# Reading a minibinder's interface with ACR, one side chain at a time

Our target is ACR, an archaeal protein, or possibly one domain of it. The site we care about combines a short helical stretch, loops rich in hydrophobic side chains, and a few strand residues.

Here is the target: MVRKVLKVDNKIIMKKVLFAKTTLERTKGLMFENEKKFDYALVFEFPTESKIRSSLHMLFVFFPIDVLFLNKNKIVVDKVTLTPFTPNYTPKKASKYVIEMPKGKAKGVKLGQKASWD

And here is our starting minibinder, 66 residues long: GQEFESKSSMPEVYGRTIQYANGEITEKQLKDFLVNEVFPSLAPDDAKDLADDVVERADEVKRKLQ

Predicted starting complex, target first:
Amino acid sequence: MVRKVLKVDNKIIMKKVLFAKTTLERTKGLMFENEKKFDYALVFEFPTESKIRSSLHMLFVFFPIDVLFLNKNKIVVDKVTLTPFTPNYTPKKASKYVIEMPKGKAKGVKLGQKASWD
Amino acid sequence: GQEFESKSSMPEVYGRTIQYANGEITEKQLKDFLVNEVFPSLAPDDAKDLADDVVERADEVKRKLQ
């Protein structure tokens, strides 16, 4: 099995990638995850490019995370660090993909850069 | 995770889960609350799966504290 990696402008920022493909998987996200076991990027693909539909919750997520929001061309359009006390977060721009990862892993990523996971 | 429409707030969800763990409400009462008030916009099977996960995690935490 080929392990996928997350790159931004061809720089590897996460060496392990998992996917949330179904509505259930996307809704659950990182619910109940153990921070010490969270060593991957979780990639969400939404059916449509949207601000509202790509909004996020932190219910039952008890550690901070870094988040990238990508448009349909996988260009970073928003970046945020979410904490357990953050209610819901709506990205600044319509997004087709969201990537949740451990706090600090998106530190060097800037808006307008292109992400890939192959 | 992806935002979902909920009739209940995060503090209310955590409060009801704690009530269950303390024996103040039943598993059925917690699951009904989760399906009807927290996850009403999800397909019934998805809402049930998440409610089961919440109960399982609450049971796991309860066992570790005892």
């Amino acid at each position: 099995m080929v392990r996928k990696v997350l790159k931004v402008d061809n720089k590897i920022i996460m060496k392990k990638v998992l996917f949330a493909k179904t509505t259930l998987e996307r809704t659950k996200g990182l619910m109940f995850e153990n921070e010490k076991k969270f060593d991957y990027a979780l990639v969400f693909e939404f059916p449509t490019e949207s601000k509202i539909r790509s909004s996020l919750h932190m219910l039952f997520v008890f550690f901070p995370i870094d988040v990238l929001f990508l448009n349909k061309n996988k260009i970073v359009v928003d970046k945020v660090t979410l904490t357990p006390f953050t209610p819901n977060y709506t990205p600044k721009k319509a997004s087709k993909y969201v990537i949740e990862m451990p706090k600090g892993k998106a530190k060097g990523v800037k808006l307008g850069q292109k992400a890939s996971w192959d | 995770g992806q935002e979902f429409e909920s009739k209940s707030s995060m503090p209310e969800v955590y409060g009801r889960t704690i009530q269950y763990a303390n024996g103040e409400i039943t598993e059925k009462q917690l699951k009904d609350f989760l399906v009807n008030e927290v996850f009403p916009s999800l397909a019934p099977d998805d809402a049930k799966d998440l409610a089961d996960d919440v109960v399982e995690r609450a049971d796991e935490v309860k066992r570790k504290l005892q």

Every structure you meet is modeled, and every verdict on binding is a prediction from it rather than a measurement.

Let's get oriented. The binder's opening loop makes backbone hydrogen bonds with target R26, S55 and H57. Its first helix lies against target L59, F60 and F62, and its third runs along target L24, K28 and F32. All substitutions are in the binder, and we compare each candidate with the baseline, the best design so far.

## 1. Y14→T

According to the structural model, Y14→T sharply decreases binding. In the first helix, the tyrosine rests against target L59, F60 and F62 and hydrogen-bonds to the F60 backbone. With threonine, no reliable pose emerges. It has a hydroxyl too, but probably lacks the reach to do either job.

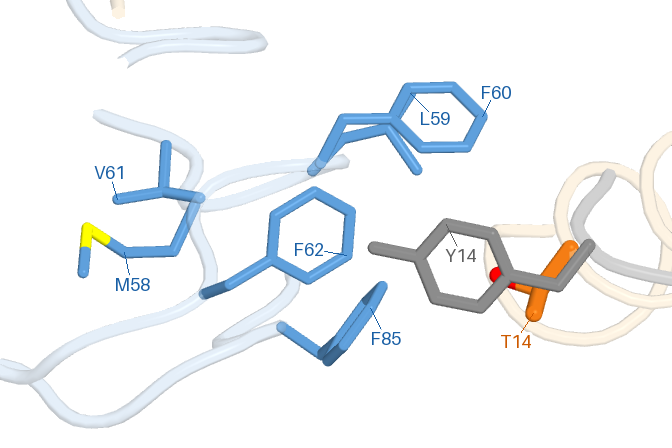
Y14→T beside target L59, F60 and F62, with the old side chain gray, the new one orange and target residues blue. These views use one predicted model apiece and draw its polar contacts as dashes; a bond that most other predictions lack is treated as absent in the text.

## 2. Y14→I

For Y14→I, the forecast is a large impairment. Again, the binder cannot be placed with confidence. Isoleucine is hydrophobic but has neither ring nor hydroxyl, which suggests that greasiness alone does not satisfy the patch around target F60.

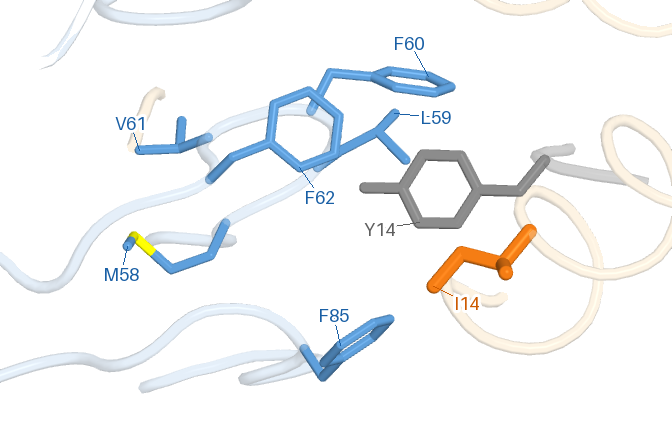
Y14→I beside target L59, F60 and F62.

## 3. V54→M

For V54→M, predicted binding is lower. Both side chains reach from the third helix to target F32 and F60, while elsewhere binder L42 loses touch with target T27. The longer methionine finds no new partner and may nudge the binder out of position.

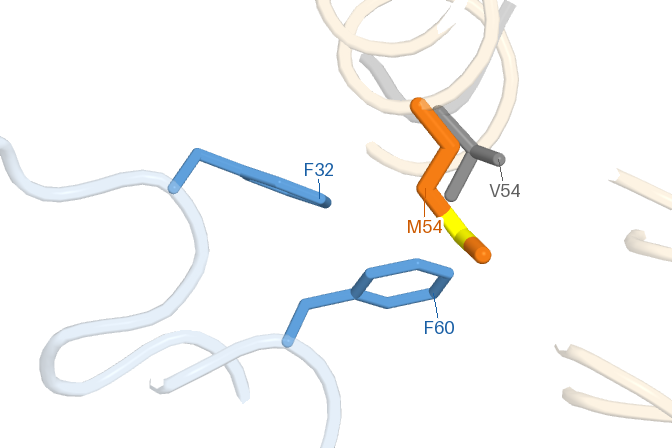
V54→M with target F32 and F60.

## 4. E3→N + D53→F

Carrying E3→N + D53→F, the binder is predicted to bind better than the baseline. In the opening loop, asparagine keeps glutamate's contacts with target S55, L56 and N88. In the third helix, phenylalanine trades a salt bridge to target K28 for packing against that lysine, and still meets target F32. Binder F4 also gains target L59, and binder M10 gains target P87.

A ring plausibly suits lysine's hydrocarbon stem and an aromatic neighbor, but we cannot divide the credit between the substitutions. Both go forward.

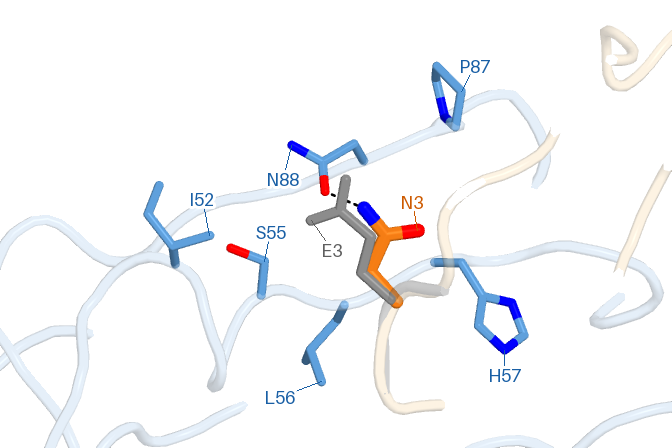
E3→N with target S55, L56 and N88.

## 5. D49→W

According to the model, D49→W increases binding. The aspartate, in the third helix, touches target L24. Tryptophan spans both L24 and K28, and binder F39 picks up target M31. A broad ring probably covers this nonpolar surface better than a small charged group can. We add W49 to the baseline.

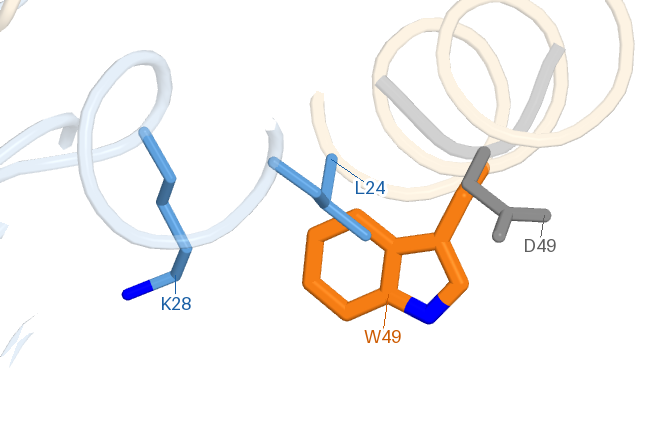
D49→W with target L24 and K28.

## 6. F39→E

The prediction for F39→E is a severe impairment. This loop phenylalanine leans on target M31, and with glutamate we get no trustworthy complex. A charge may be unwelcome beside methionine, or the ring may support the binder's own fold. We keep F39.

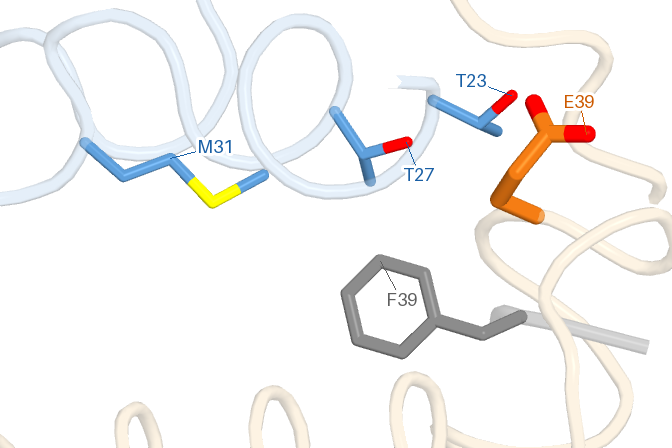
F39→E near target T23, T27 and M31.

## 7. Y14→W

For Y14→W, computed binding is much lower. Tryptophan retains the baseline's packing against target L59, F60, F62 and F85, but loses the hydrogen bond to the F60 backbone. The opening loop also rearranges: binder G1 and Q2 find new contacts while giving up their hydrogen bonds with target H57 and R26, respectively. Taken with threonine and isoleucine, this suggests that tyrosine's shape and hydroxyl work together.

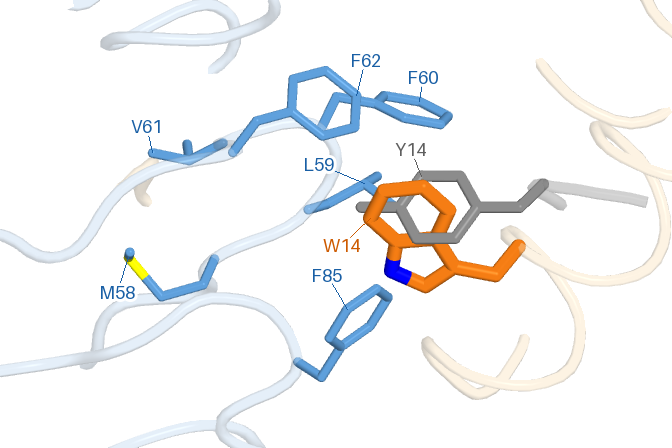
Y14→W among target L59, F60, F62 and F85.

## 8. G1→Q

With G1→Q, the binder is expected to bind worse than the baseline. Glycine uses its backbone to hydrogen-bond with target H57 and E100. Glutamine preserves those bonds and adds contact with target G29, L30 and V61. But look further along: binder N3 stops packing against target L56 and N88, and binder F53 leaves target M31. Making room for a side chain seems to disturb the fit elsewhere.

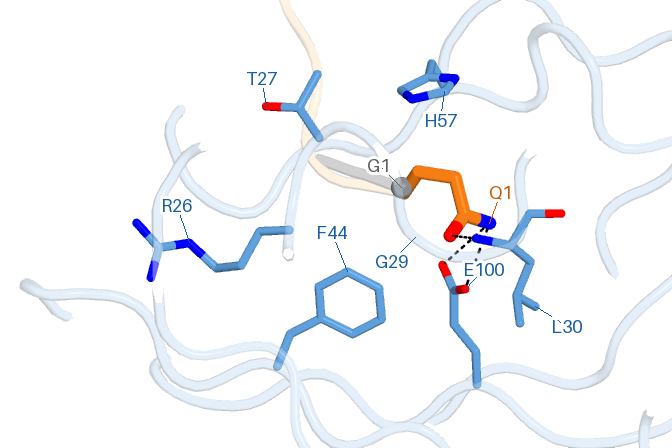
G1→Q near target G29, L30, H57 and E100.

## 9. V13→I

In the model, V13→I leaves binding essentially unaffected. Either residue sits in the first helix against target L59 and F60. Binder T17 now reaches target F60, and binder N3 gains hydrogen bonds to the backbone of target L56 and P87, without evident benefit. There appears to be room for the extra carbon, but the baseline keeps valine.

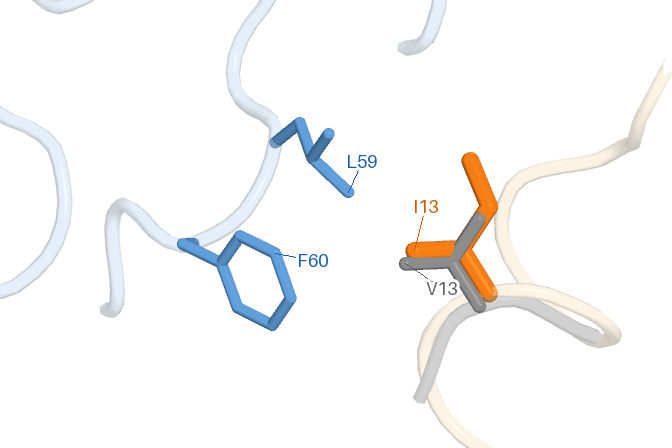
V13→I with target L59 and F60.

## 10. F53→I

F53→I brings a large predicted impairment. In this baseline, the phenylalanine lies against target K28, M31 and F32, and isoleucine misses M31. Binder L50 also loses target T27, although binder R57 gains a hydrogen bond to the target F32 backbone. We can infer that a flat ring fills this space better than a shorter, branched chain.

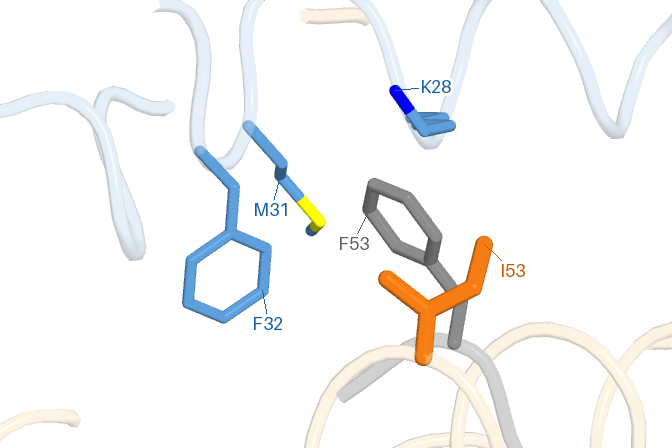
F53→I with target K28, M31 and F32.

## 11. L50→R

For L50→R, modeled binding is far lower. This third-helix leucine nestles against target L24, T27 and K28, whereas the arginine candidate has no dependable placement. The likely trouble is a long, positively charged side chain forced into a snug spot beside a lysine.

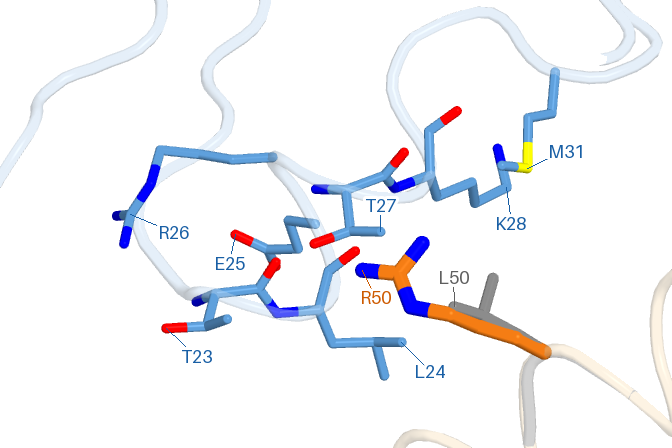
L50→R laid onto the earlier design's pose, near target L24, T27 and K28.

## 12. M10→V

Carrying M10→V, the binder is predicted to bind much like the baseline. From the first helix, methionine reaches target L59, F85 and P87, while valine reaches only L59. Those outer contacts apparently contribute little. With no clear gain, methionine stays.

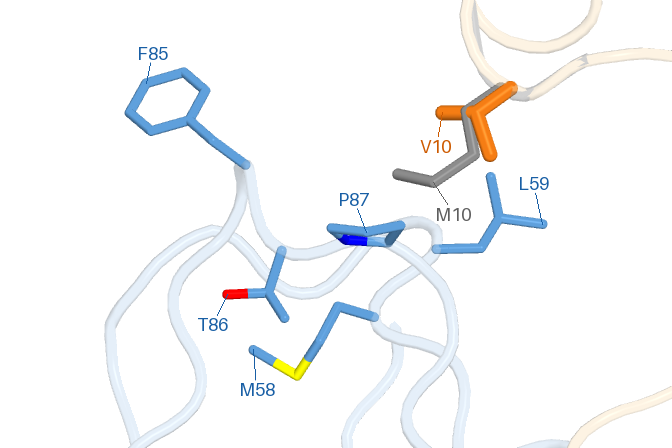
M10→V with target L59, F85 and P87.

## 13. L42→Y

According to the structural model, L42→Y greatly decreases binding. The loop leucine only grazes target T23 and T27. Tyrosine packs against T27 and hydrogen-bonds to it, but binder F39 loses target M31 and binder L50 loses target K28. The bulkier residue may act as a wedge, making its own contacts at its neighbors' expense.

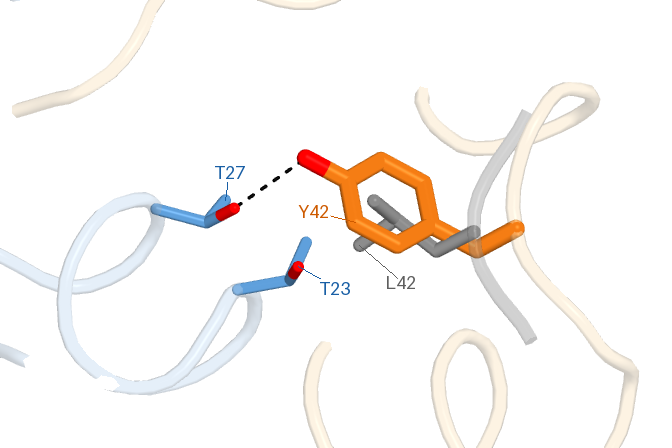
L42→Y with target T23 and T27.

## 14. D46→N

D46→N is a probable wash for predicted binding. Aspartate and asparagine both touch target L24 from the third helix, though binder N3 loses its packing against target N88. The two side chains are nearly the same size, so the negative charge seems dispensable. The baseline retains D46.

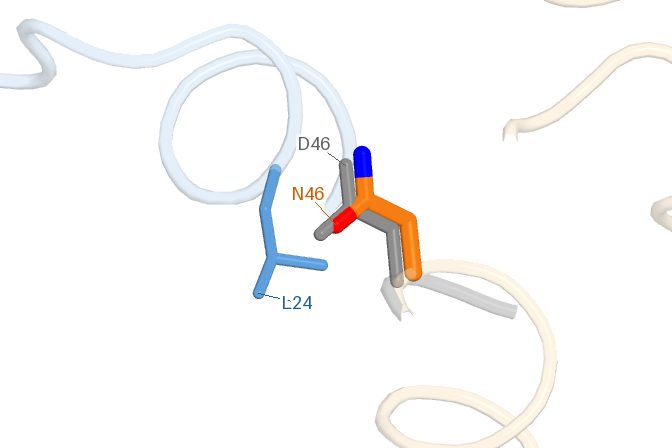
D46→N beside target L24.

## 15. G1→T

For G1→T, expected binding is much lower. Threonine keeps the backbone bonds to target H57 and E100, adds packing against target T27, G29 and H57, and hydrogen-bonds to the target L30 backbone. As with glutamine, binder N3 no longer packs against target N88. The contacts alone hardly explain so large a drop. Perhaps this tight spot needs glycine's smallness and flexibility.

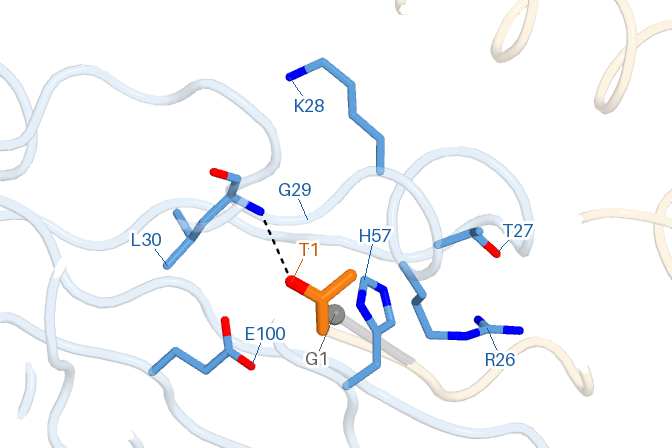
G1→T among target T27, G29, L30, H57 and E100.

## 16. F4→W + D46→N

With F4→W + D46→N, the binder is modeled to bind worse than the baseline. In the opening loop, tryptophan keeps phenylalanine's partners, target T27, H57 and L59, and adds target M31, which binder F39 loses. Contacts also shift at binder Q2 and N3, while binder N46 still touches target L24.

Because D46→N alone makes little difference, suspicion falls on tryptophan, which may crowd the loop. Neither substitution goes forward.

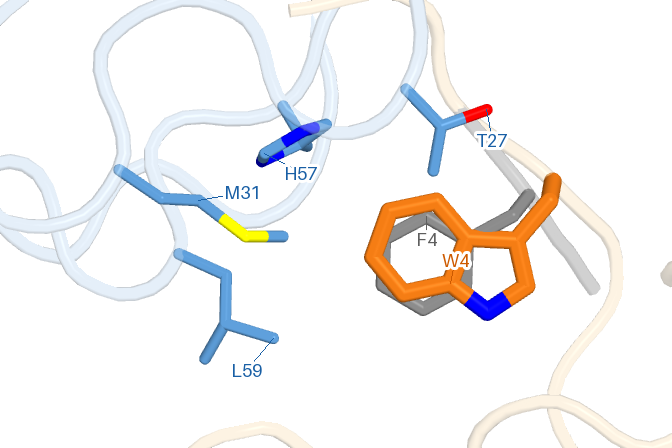
F4→W with target T27, M31, H57 and L59.

## 17. Q2→I

According to the model, Q2→I decreases binding. This opening-loop glutamine packs against target R26 and F46, and its side chain hydrogen-bonds to R26. Isoleucine keeps the backbone pairing with R26 and extends the packing to target T27 and F44, but cannot make the side-chain bond. That polar contact seems worth more than the added hydrophobic surface.

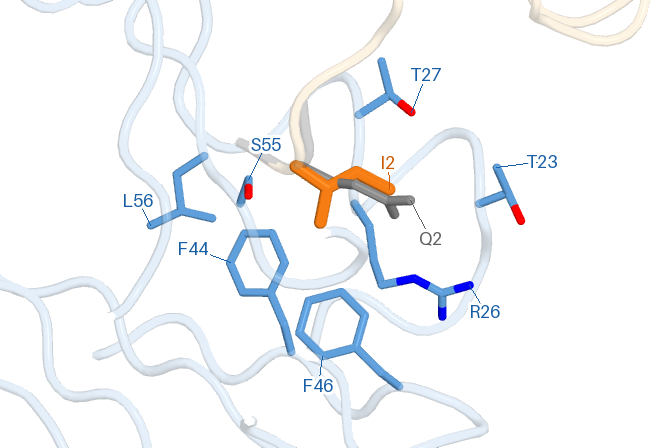
Q2→I with target R26, T27, F44 and F46.

## 18. R57→N

For R57→N, the prediction is a probable improvement. Arginine and asparagine both touch target F32, so look at the rest of the third helix. Binder E60 gains target F32, and binder V61 gains target F32 and F60. Meanwhile, binder V54 loses target F32, and binder F39 loses target M31. The shorter side chain may let the far end of the helix settle closer. We carry N57 forward.

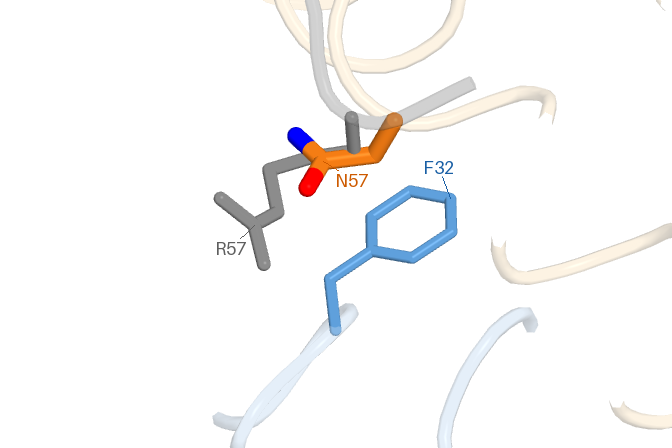
R57→N beside target F32.

## What this target wants from a binder

That last candidate is our best overall. It carries E3→N + D49→W + D53→F + R57→N, has a confidently modeled interface, and is predicted to bind far better than the starting design.

Here is its sequence: GQNFESKSSMPEVYGRTIQYANGEITEKQLKDFLVNEVFPSLAPDDAKWLADFVVENADEVKRKLQ

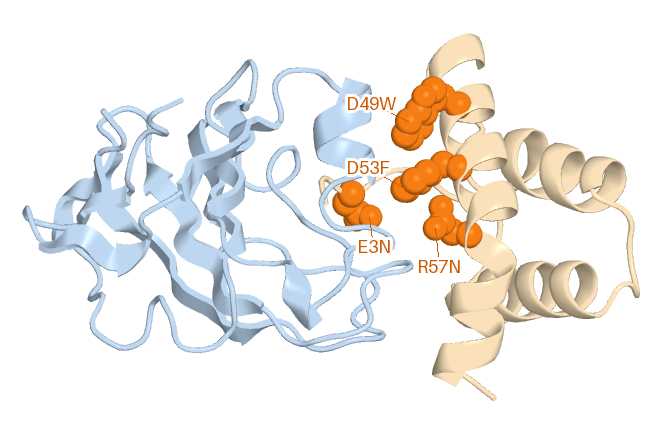
The whole final complex, with the target pale blue, the binder pale orange and the side chains that differ from the start as orange spheres.

So what do the predictions favor? In the binder's opening loop, they favor backbone pairing with target R26, S55 and H57, supported by glycine at position 1, a hydrogen-bonding glutamine at 2 and, probably, phenylalanine over tryptophan at 4. In the first helix, they favor tyrosine at 14, with its ring on the target's hydrophobic loop and its hydroxyl at the target F60 backbone. Binder positions 10 and 13 tolerate the hydrophobic swaps we have seen.

Along the third helix, they favor nonpolar cover for target L24, K28, M31 and F32, from aromatic rings at binder positions 49 and 53 and leucine at 50. A compact, neutral asparagine fares better than arginine at 57, and charge appears optional at 46.

Finally, the predictions argue against glutamate at binder position 39, arginine at 50, and extra bulk at 1, 42 or 54. A larger side chain often gains contacts of its own while its neighbors lose theirs, so judge each substitution by the fit of the whole interface.